Side-chain swaps in a nanobody against a helix-turn-helix protein

The target is a helix-turn-helix DNA binding domain protein.

Target sequence: MTTITARPLHVIADEIKRDWAKPYYGAVPYLDAMAALGDIDERYGCDSAESIVLHFLANSGTWRGAVARRIKKELTEILG

Starting nanobody, numbered sequentially along the chain: EVQLVESGGGVVQPGGSLRLSCAASGFDFRYSGLYWYRQAAGIERELIASITYRGRTNYVDSVKGRFTISRDNSENTMYLQMNSLRAEDTGLYYCAKEGPPPSLRPSDAEGFLYWGQGTLVTVSS

This is the structural model for those sequences.
């Protein structure tokens, strides 16, 4: 249980890939970038992890279900 | 596909007001930063206002106190309320959406944005 710290982004990305077997093409680059990240304070090249997560969420509208709802809530909480 | 459609432009007298709208589709509006740009004849487009996904706003000095950017996530619409209009506010007004971040796009060093087609605002007596 992670009551005071978030799961690493790469752990979350692995779960997303397991649940969303055929991710929307527009989300794939962001999902792949998340798999290279840990903390929300990290950077992916010149971009913040926050920006990467926001772009994933913006392109995740066709990903539905109980796992999707839980993880989208988790990511929104990580973004603060 | 991302679509942005501006409306609300028109002819108005100096000191008047207009409200521009930008209807958006093709992405989850809640998670995107949004912008208003304007372009006067013979000048490059200039950013005039921005709003983050959380609703925080920023303005260039020339419009502060006169223009208000806002968003309605339930309507997938961004607005620009323009008050105390001046002749120099005349131009083509574009809404824009942030594009892919620099690390994840093949484009040049300038930011990649999605654009609407624009709505014309003319301030004249």
């Amino acid at each position: 249980m992670t009551t005071i710290t978030a799961r690493p982004l790469h752990v979350i990305a692995d779960e997303i890939k397991r649940d969303w077997a055929k991710p929307y093409y527009g989300a794939v680059p962001y999902l792949d970038a998340m798999a290279a990240l840990g903390d929300i304070d990290e950077r992916y090249g010149c971009d913040s992890a926050e920006s990467i997560v926001l772009h994933f969420l913006a392109n995740s509208g066709t990903w539905r279900g109980a796992v999707a709802r839980r993880i989208k809530k988790e990511l929104t909480e990580i973004l603060g | 596909e991302v679509q942005l459609v501006e409306s609300g432009g028109g002819v108005v007298q100096p000191g008047g007001s207009l409200r521009l709208s930008c209807a958006a589709s093709g992405f989850d509006f809640r998670y995107s930063g949004l912008y208003w740009y304007r372009q006067a004849a013979g000048i490059e487009r200039e950013l005039i206002a921005s709003i983050t996904y959380r609703g925080r706003t920023n303005y260039v000095d020339s419009v502060k106190g006169r223009f208000t950017i806002s968003r309605d996530n339930s309507e997938n619409t961004m607005y620009l309320q323009m008050n105390s209009l001046r002749a120099e506010d005349t131009g083509l007004y574009y809404c824009a959406k942030e594009g892919p971040p620099p690390s994840l796009r093949p484009s040049d060093a300038e930011g990649f944005l999605y654009w609407g087609q624009g709505t014309l605002v003319t301030v004249s007596s």

All structures and outcomes here come from computed predictions, and none from measurement.

The first mutant, L104W, is predicted to leave the nanobody less able to bind. Binder Leu104 rests against target Tyr30, whereas the tryptophan version cannot be placed reliably on the target, perhaps because its double ring is too bulky. Like any losing swap, it is dropped, and the starting design remains the baseline, the best design so far and the parent of the next mutant.

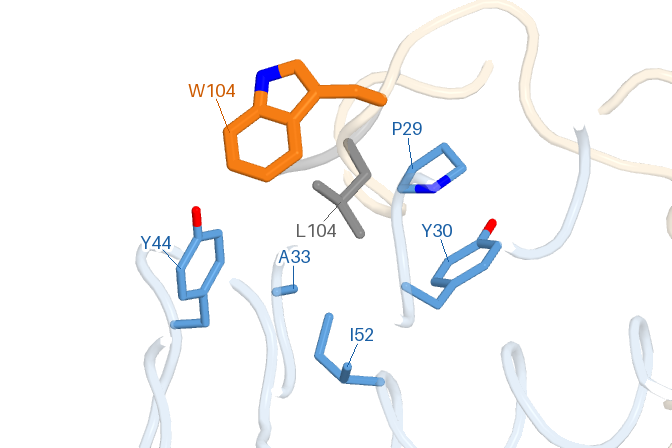
L104W near target Pro29, Tyr30, Ala33, Tyr44 and Ile52, with the old side chain gray, the new one orange and target residues blue. These views use one predicted model apiece and draw its polar contacts as dashes; the text counts only contacts that most of the models share.

If the binder undergoes G99E, the complex is expected to form less readily. The backbone of binder Gly99 hydrogen-bonds to target His55. The mutant has no dependable binding geometry, and the CDR3 loop may need glycine's flexibility to present that bond.

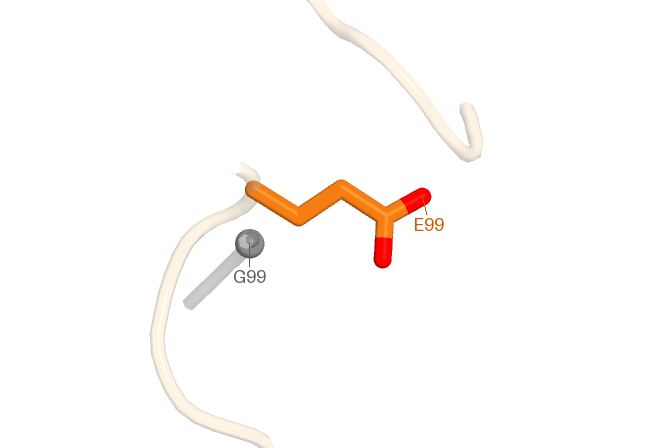
G99E, with no target residue near enough to draw.

Swapped into the baseline, D28N impairs predicted binding. Binder Asp28, in CDR1, lies against target Ala58, and their backbones share a hydrogen bond. Asparagine could in principle do the same, so the mutant's uncertain placement hints that the negative charge matters.

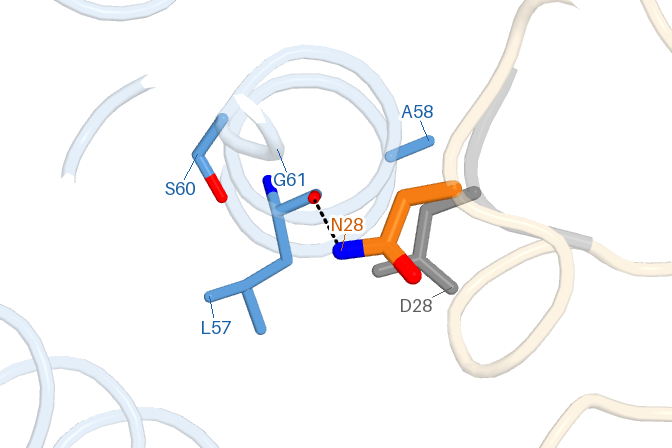
D28N beside target Leu57, Ala58, Ser60 and Gly61.

With S103V, the computed verdict is impairment. Binder Ser103 hydrogen-bonds to target Asp47 and to the backbone of target Tyr44 and Cys46. Valine has no hydroxyl to offer this loop, which plausibly explains why no convincing complex emerges.

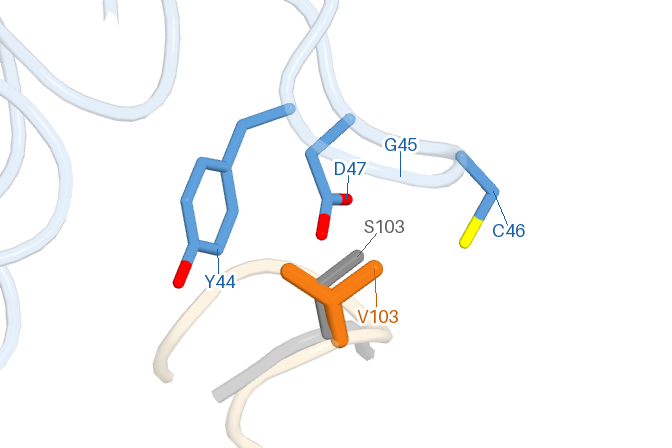
S103V laid onto the earlier design's pose, beside target Tyr44, Gly45, Cys46 and Asp47.

The E98L mutant is expected to be less able to bind. Binder Glu98 only grazes target His55, and the leucine version finds no clear position on the target. So faint a contact does not explain the loss.

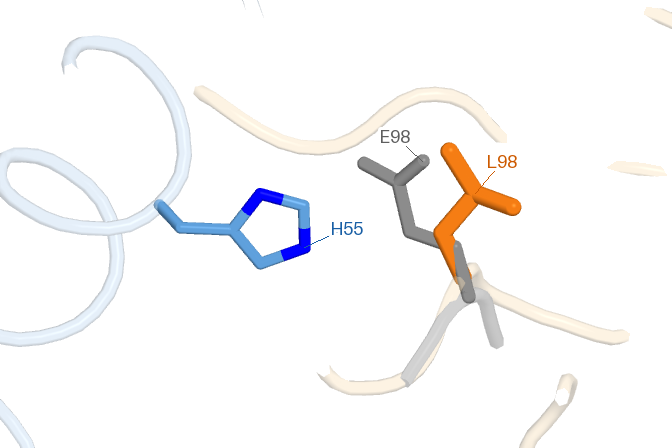
E98L next to target His55.

After F27G, the complex is predicted to form less readily. Binder Phe27 makes only glancing contact with target Ala58, yet removing its ring leaves the docking uncertain. Glycine may loosen CDR1 just beside the backbone bond made by binder Asp28.

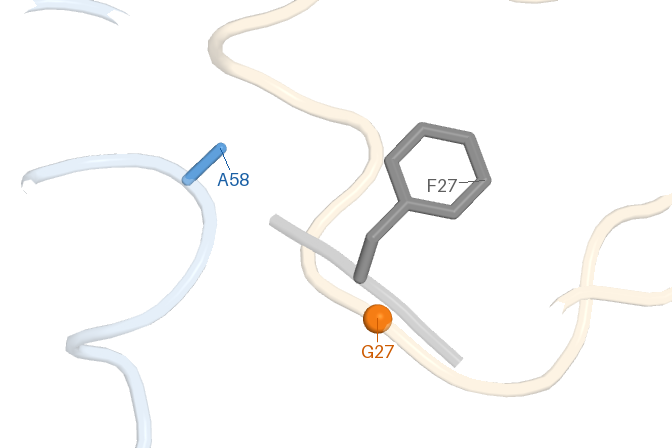
F27G next to target Ala58.

Placed in the baseline, L104F boosts predicted binding. Where leucine meets only target Tyr30, binder Phe104 also reaches target Pro29, Ala33, Tyr44 and Ile52. A single aromatic ring seems to fit this hydrophobic patch, covering more than leucine without the bulk of tryptophan. Binder Ser103 gives up its hydrogen bond to the backbone of target Cys46, apparently an affordable price. L104F is carried forward.

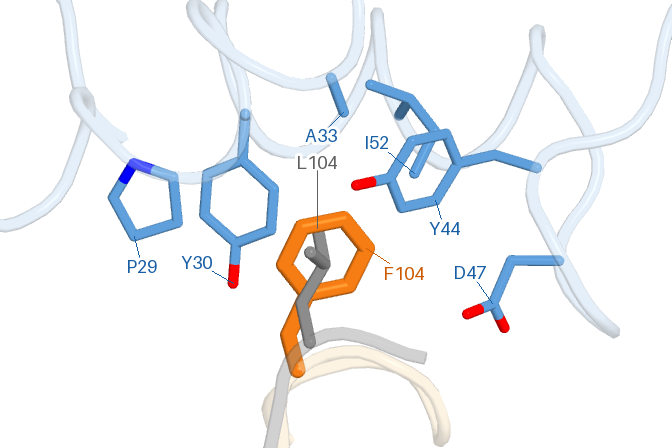
L104F among target Pro29, Tyr30, Ala33, Tyr44, Asp47 and Ile52.

If Y53G is introduced into this new baseline, the predicted result is weaker binding. Binder Tyr53, in CDR2, leans on Leu54 in a target helix. Glycine leaves nothing to cover that leucine, a likely reason why the mutant has no well-defined seat.

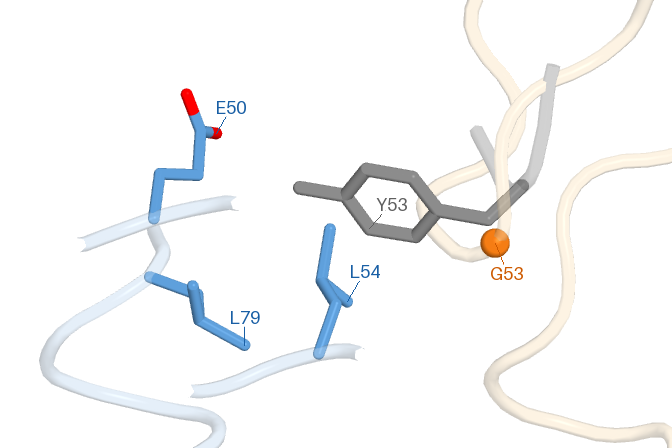
Y53G near target Glu50, Leu54 and Leu79.

The D28I mutant is modelled as less able to bind. Binder Ile28 keeps both the backbone hydrogen bond and the packing with target Ala58, and even adds a contact with target Gly61. The contacts therefore do not account for the decline. Isoleucine and asparagine both remove aspartate's charge, which may be their common defect.

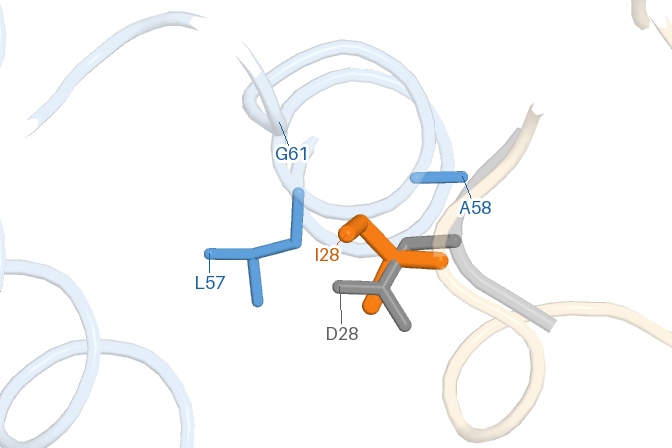
D28I beside target Leu57, Ala58 and Gly61.

If the binder undergoes P102L and S103G together, the complex is expected to form far less readily. In the baseline, binder Pro102 sits against target Cys46, while Ser103 hydrogen-bonds to target Asp47 and the Tyr44 backbone. The mutant cannot be positioned with confidence. Losing a rigid ring and a hydroxyl may both slacken and unfasten CDR3, but the two effects cannot be separated here.

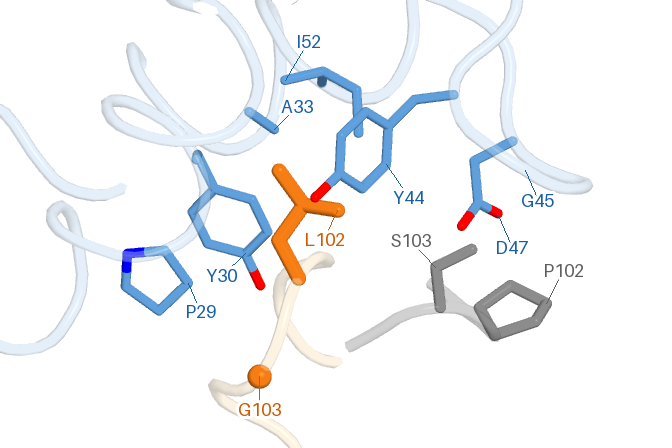
P102L and S103G laid onto the earlier design's pose, with target residues including Tyr30, Tyr44, Gly45 and Asp47.

Swapped in as a pair, Y53F and R54K severely impair predicted binding. Binder Tyr53 contacts target Leu54, and binder Arg54 forms a salt bridge with target Glu50 while hydrogen-bonding to the backbone of target Leu79. Both swaps look conservative, yet no reliable complex results. Lysine may be unable to span both partners as arginine does, or the tyrosine hydroxyl may matter.

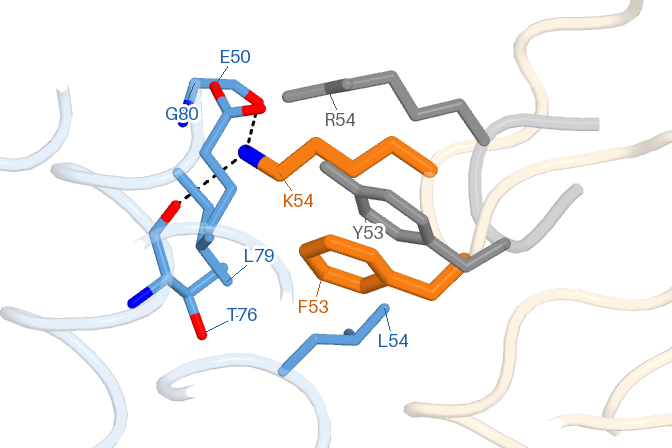
Y53F and R54K near target Glu50, Leu54, Thr76, Leu79 and Gly80.

For P100Y, the computed verdict on binding is impairment. Binder Pro100 just brushes target Tyr30 and His55, and the tyrosine mutant's placement is unresolved. Proline probably contributes by shaping the loop, a job that a larger side chain need not do better.

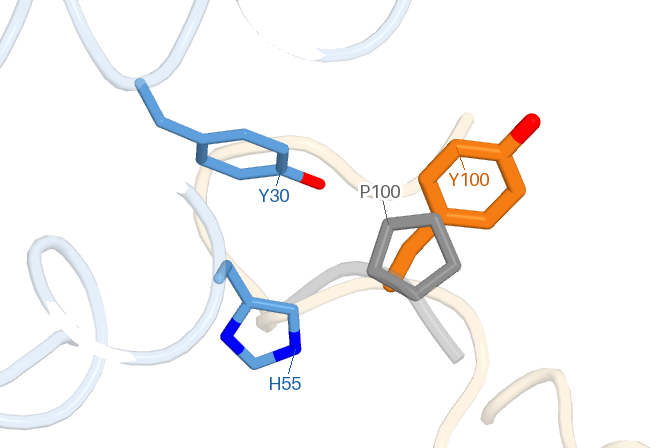
P100Y near target Tyr30 and His55.

The Y53I mutant is predicted to be far less able to bind. The contact between binder Tyr53 and target Leu54 gives way to an ill-defined complex. Hydrophobic character alone appears insufficient here, and branched isoleucine may be a poor stand-in for a flat ring.

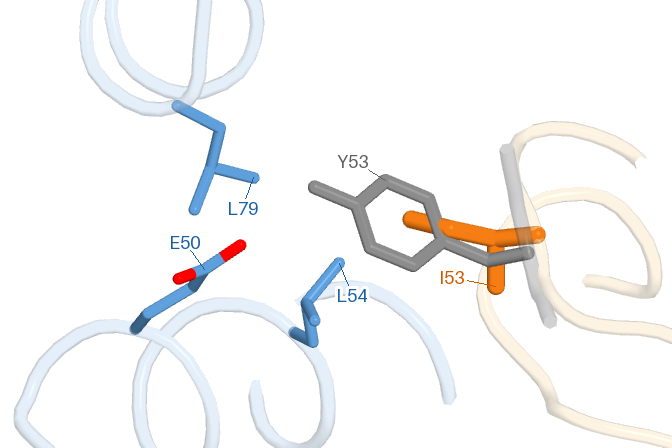
Y53I near target Glu50, Leu54 and Leu79.

With both Y31L and R54L, the complex is expected to form much less readily. Binder Tyr31 lies across target Leu54, Leu57 and Ala58, and binder Arg54 links target Glu50 and Leu79. Leucine offers less surface at the first position and neither charge nor side-chain hydrogen bonds at the second. Either loss could explain why the mutant lacks a settled orientation.

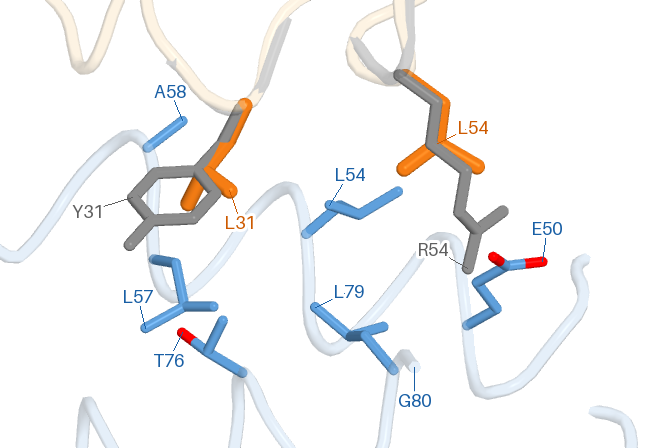
Y31L and R54L laid onto the earlier design's pose, with target residues including Glu50, Leu54, Leu57, Ala58 and Leu79.

Swapped into the baseline that now carries Phe104, S103V sharply impairs predicted binding. Valine again removes the hydroxyl that binder Ser103 presents to target Asp47 and the Tyr44 backbone, and again the docking is unreliable. Better packing next door does not seem to replace these polar bonds.

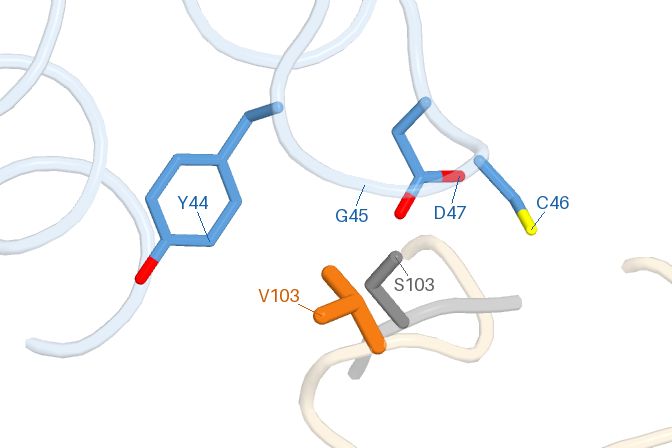
S103V beside target Tyr44, Gly45, Cys46 and Asp47.

If Y53T is introduced, the predicted verdict is severe impairment. Threonine retains a hydroxyl but is probably too short to cover target Leu54 as binder Tyr53 does, and no trustworthy arrangement appears. Taken with glycine and isoleucine, it points to a need for the aromatic ring.

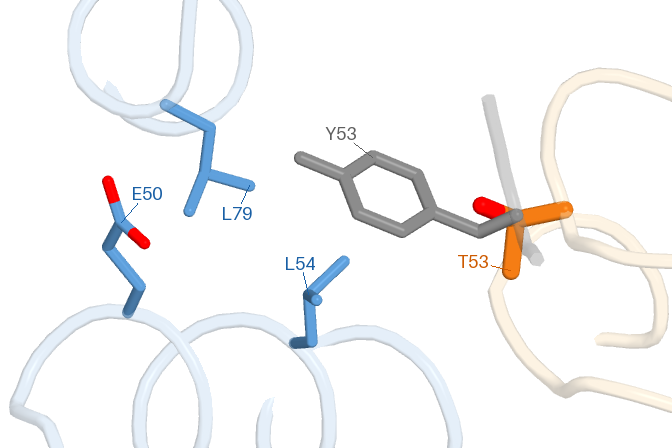
Y53T near target Glu50, Leu54 and Leu79.

The mutant combining F27Q and S32L is predicted to be far better able to bind. Binder Phe27 scarcely reaches target Ala58, whereas Gln27 hydrogen-bonds to target Asn59. Binder Ser32 has no persistent contact, whereas Leu32 nestles against target His55 and Ala58. Binder Glu98 also closes in on His55. Two underused CDR1 positions thus acquire chemistry suited to the facing helix, although neither swap can be credited alone. Both join the baseline.

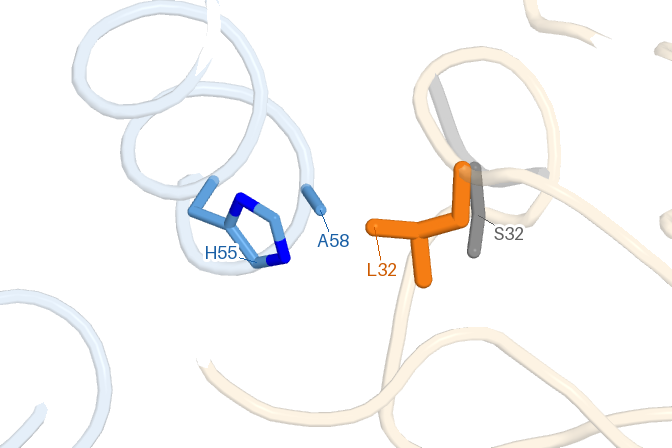
S32L beside target His55 and Ala58.

If the binder then undergoes F29V, the complex is expected to form more readily. Neither phenylalanine nor valine at binder position 29 touches the target consistently, but binder Arg54 gains a hydrogen bond to the backbone of target Gly80, one also present in the starting design. The effect seems indirect, perhaps through a shift in how the loops settle. The swap is kept.

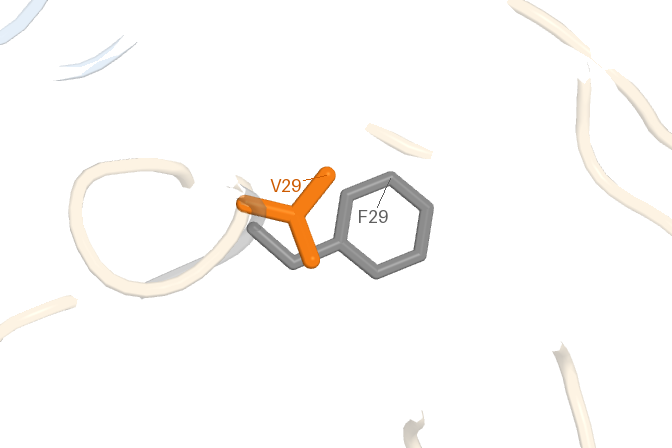
F29V, with no target residue near enough to draw.

The best design overall carries F27Q, F29V, S32L and L104F. It is predicted to bind far better than the starting nanobody, and its interface is modelled with confidence.

Final sequence: EVQLVESGGGVVQPGGSLRLSCAASGQDVRYLGLYWYRQAAGIERELIASITYRGRTNYVDSVKGRFTISRDNSENTMYLQMNSLRAEDTGLYYCAKEGPPPSFRPSDAEGFLYWGQGTLVTVSS

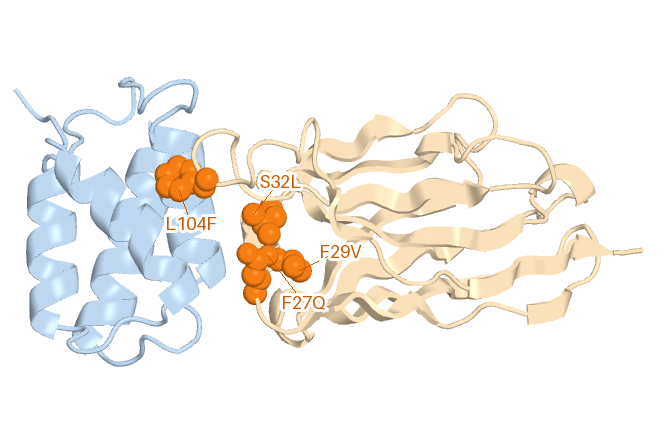
The whole final complex, with the target pale blue, the binder pale orange and the side chains that differ from the start as orange spheres.

The predictions favor a binder that covers the target's helical surface from Leu54 to Asn59 with hydrophobic side chains and a few well-placed hydrogen bonds. In CDR1, that means Tyr31 and Leu32 for packing, Gln27 for the bond to target Asn59, and Asp28 with its backbone against target Ala58, supported by the smaller valine at position 29. In CDR2, they favor Tyr53 over target Leu54 and Leu79, and Arg54 reaching both target Glu50 and the backbone at the chain's end. The evidence for Gln27, Tyr31, Leu32 and Arg54 rests on contacts and paired swaps.

In CDR3, the favored arrangement places Glu98 and Gly99 at target His55, Pro101 against target Tyr30, Asp47 and His55, and Pro102 against target Cys46. Position 103 calls for a small hydroxyl-bearing side chain facing target Asp47, and position 104 for a phenyl ring in the patch around target Tyr30 and Ile52. The predictions disfavor tryptophan at binder position 104, valine at 103, non-aromatic replacements for Tyr53, glycine at 27, removal of the acids at 28 and 98, and larger residues in place of Gly99 or Pro100.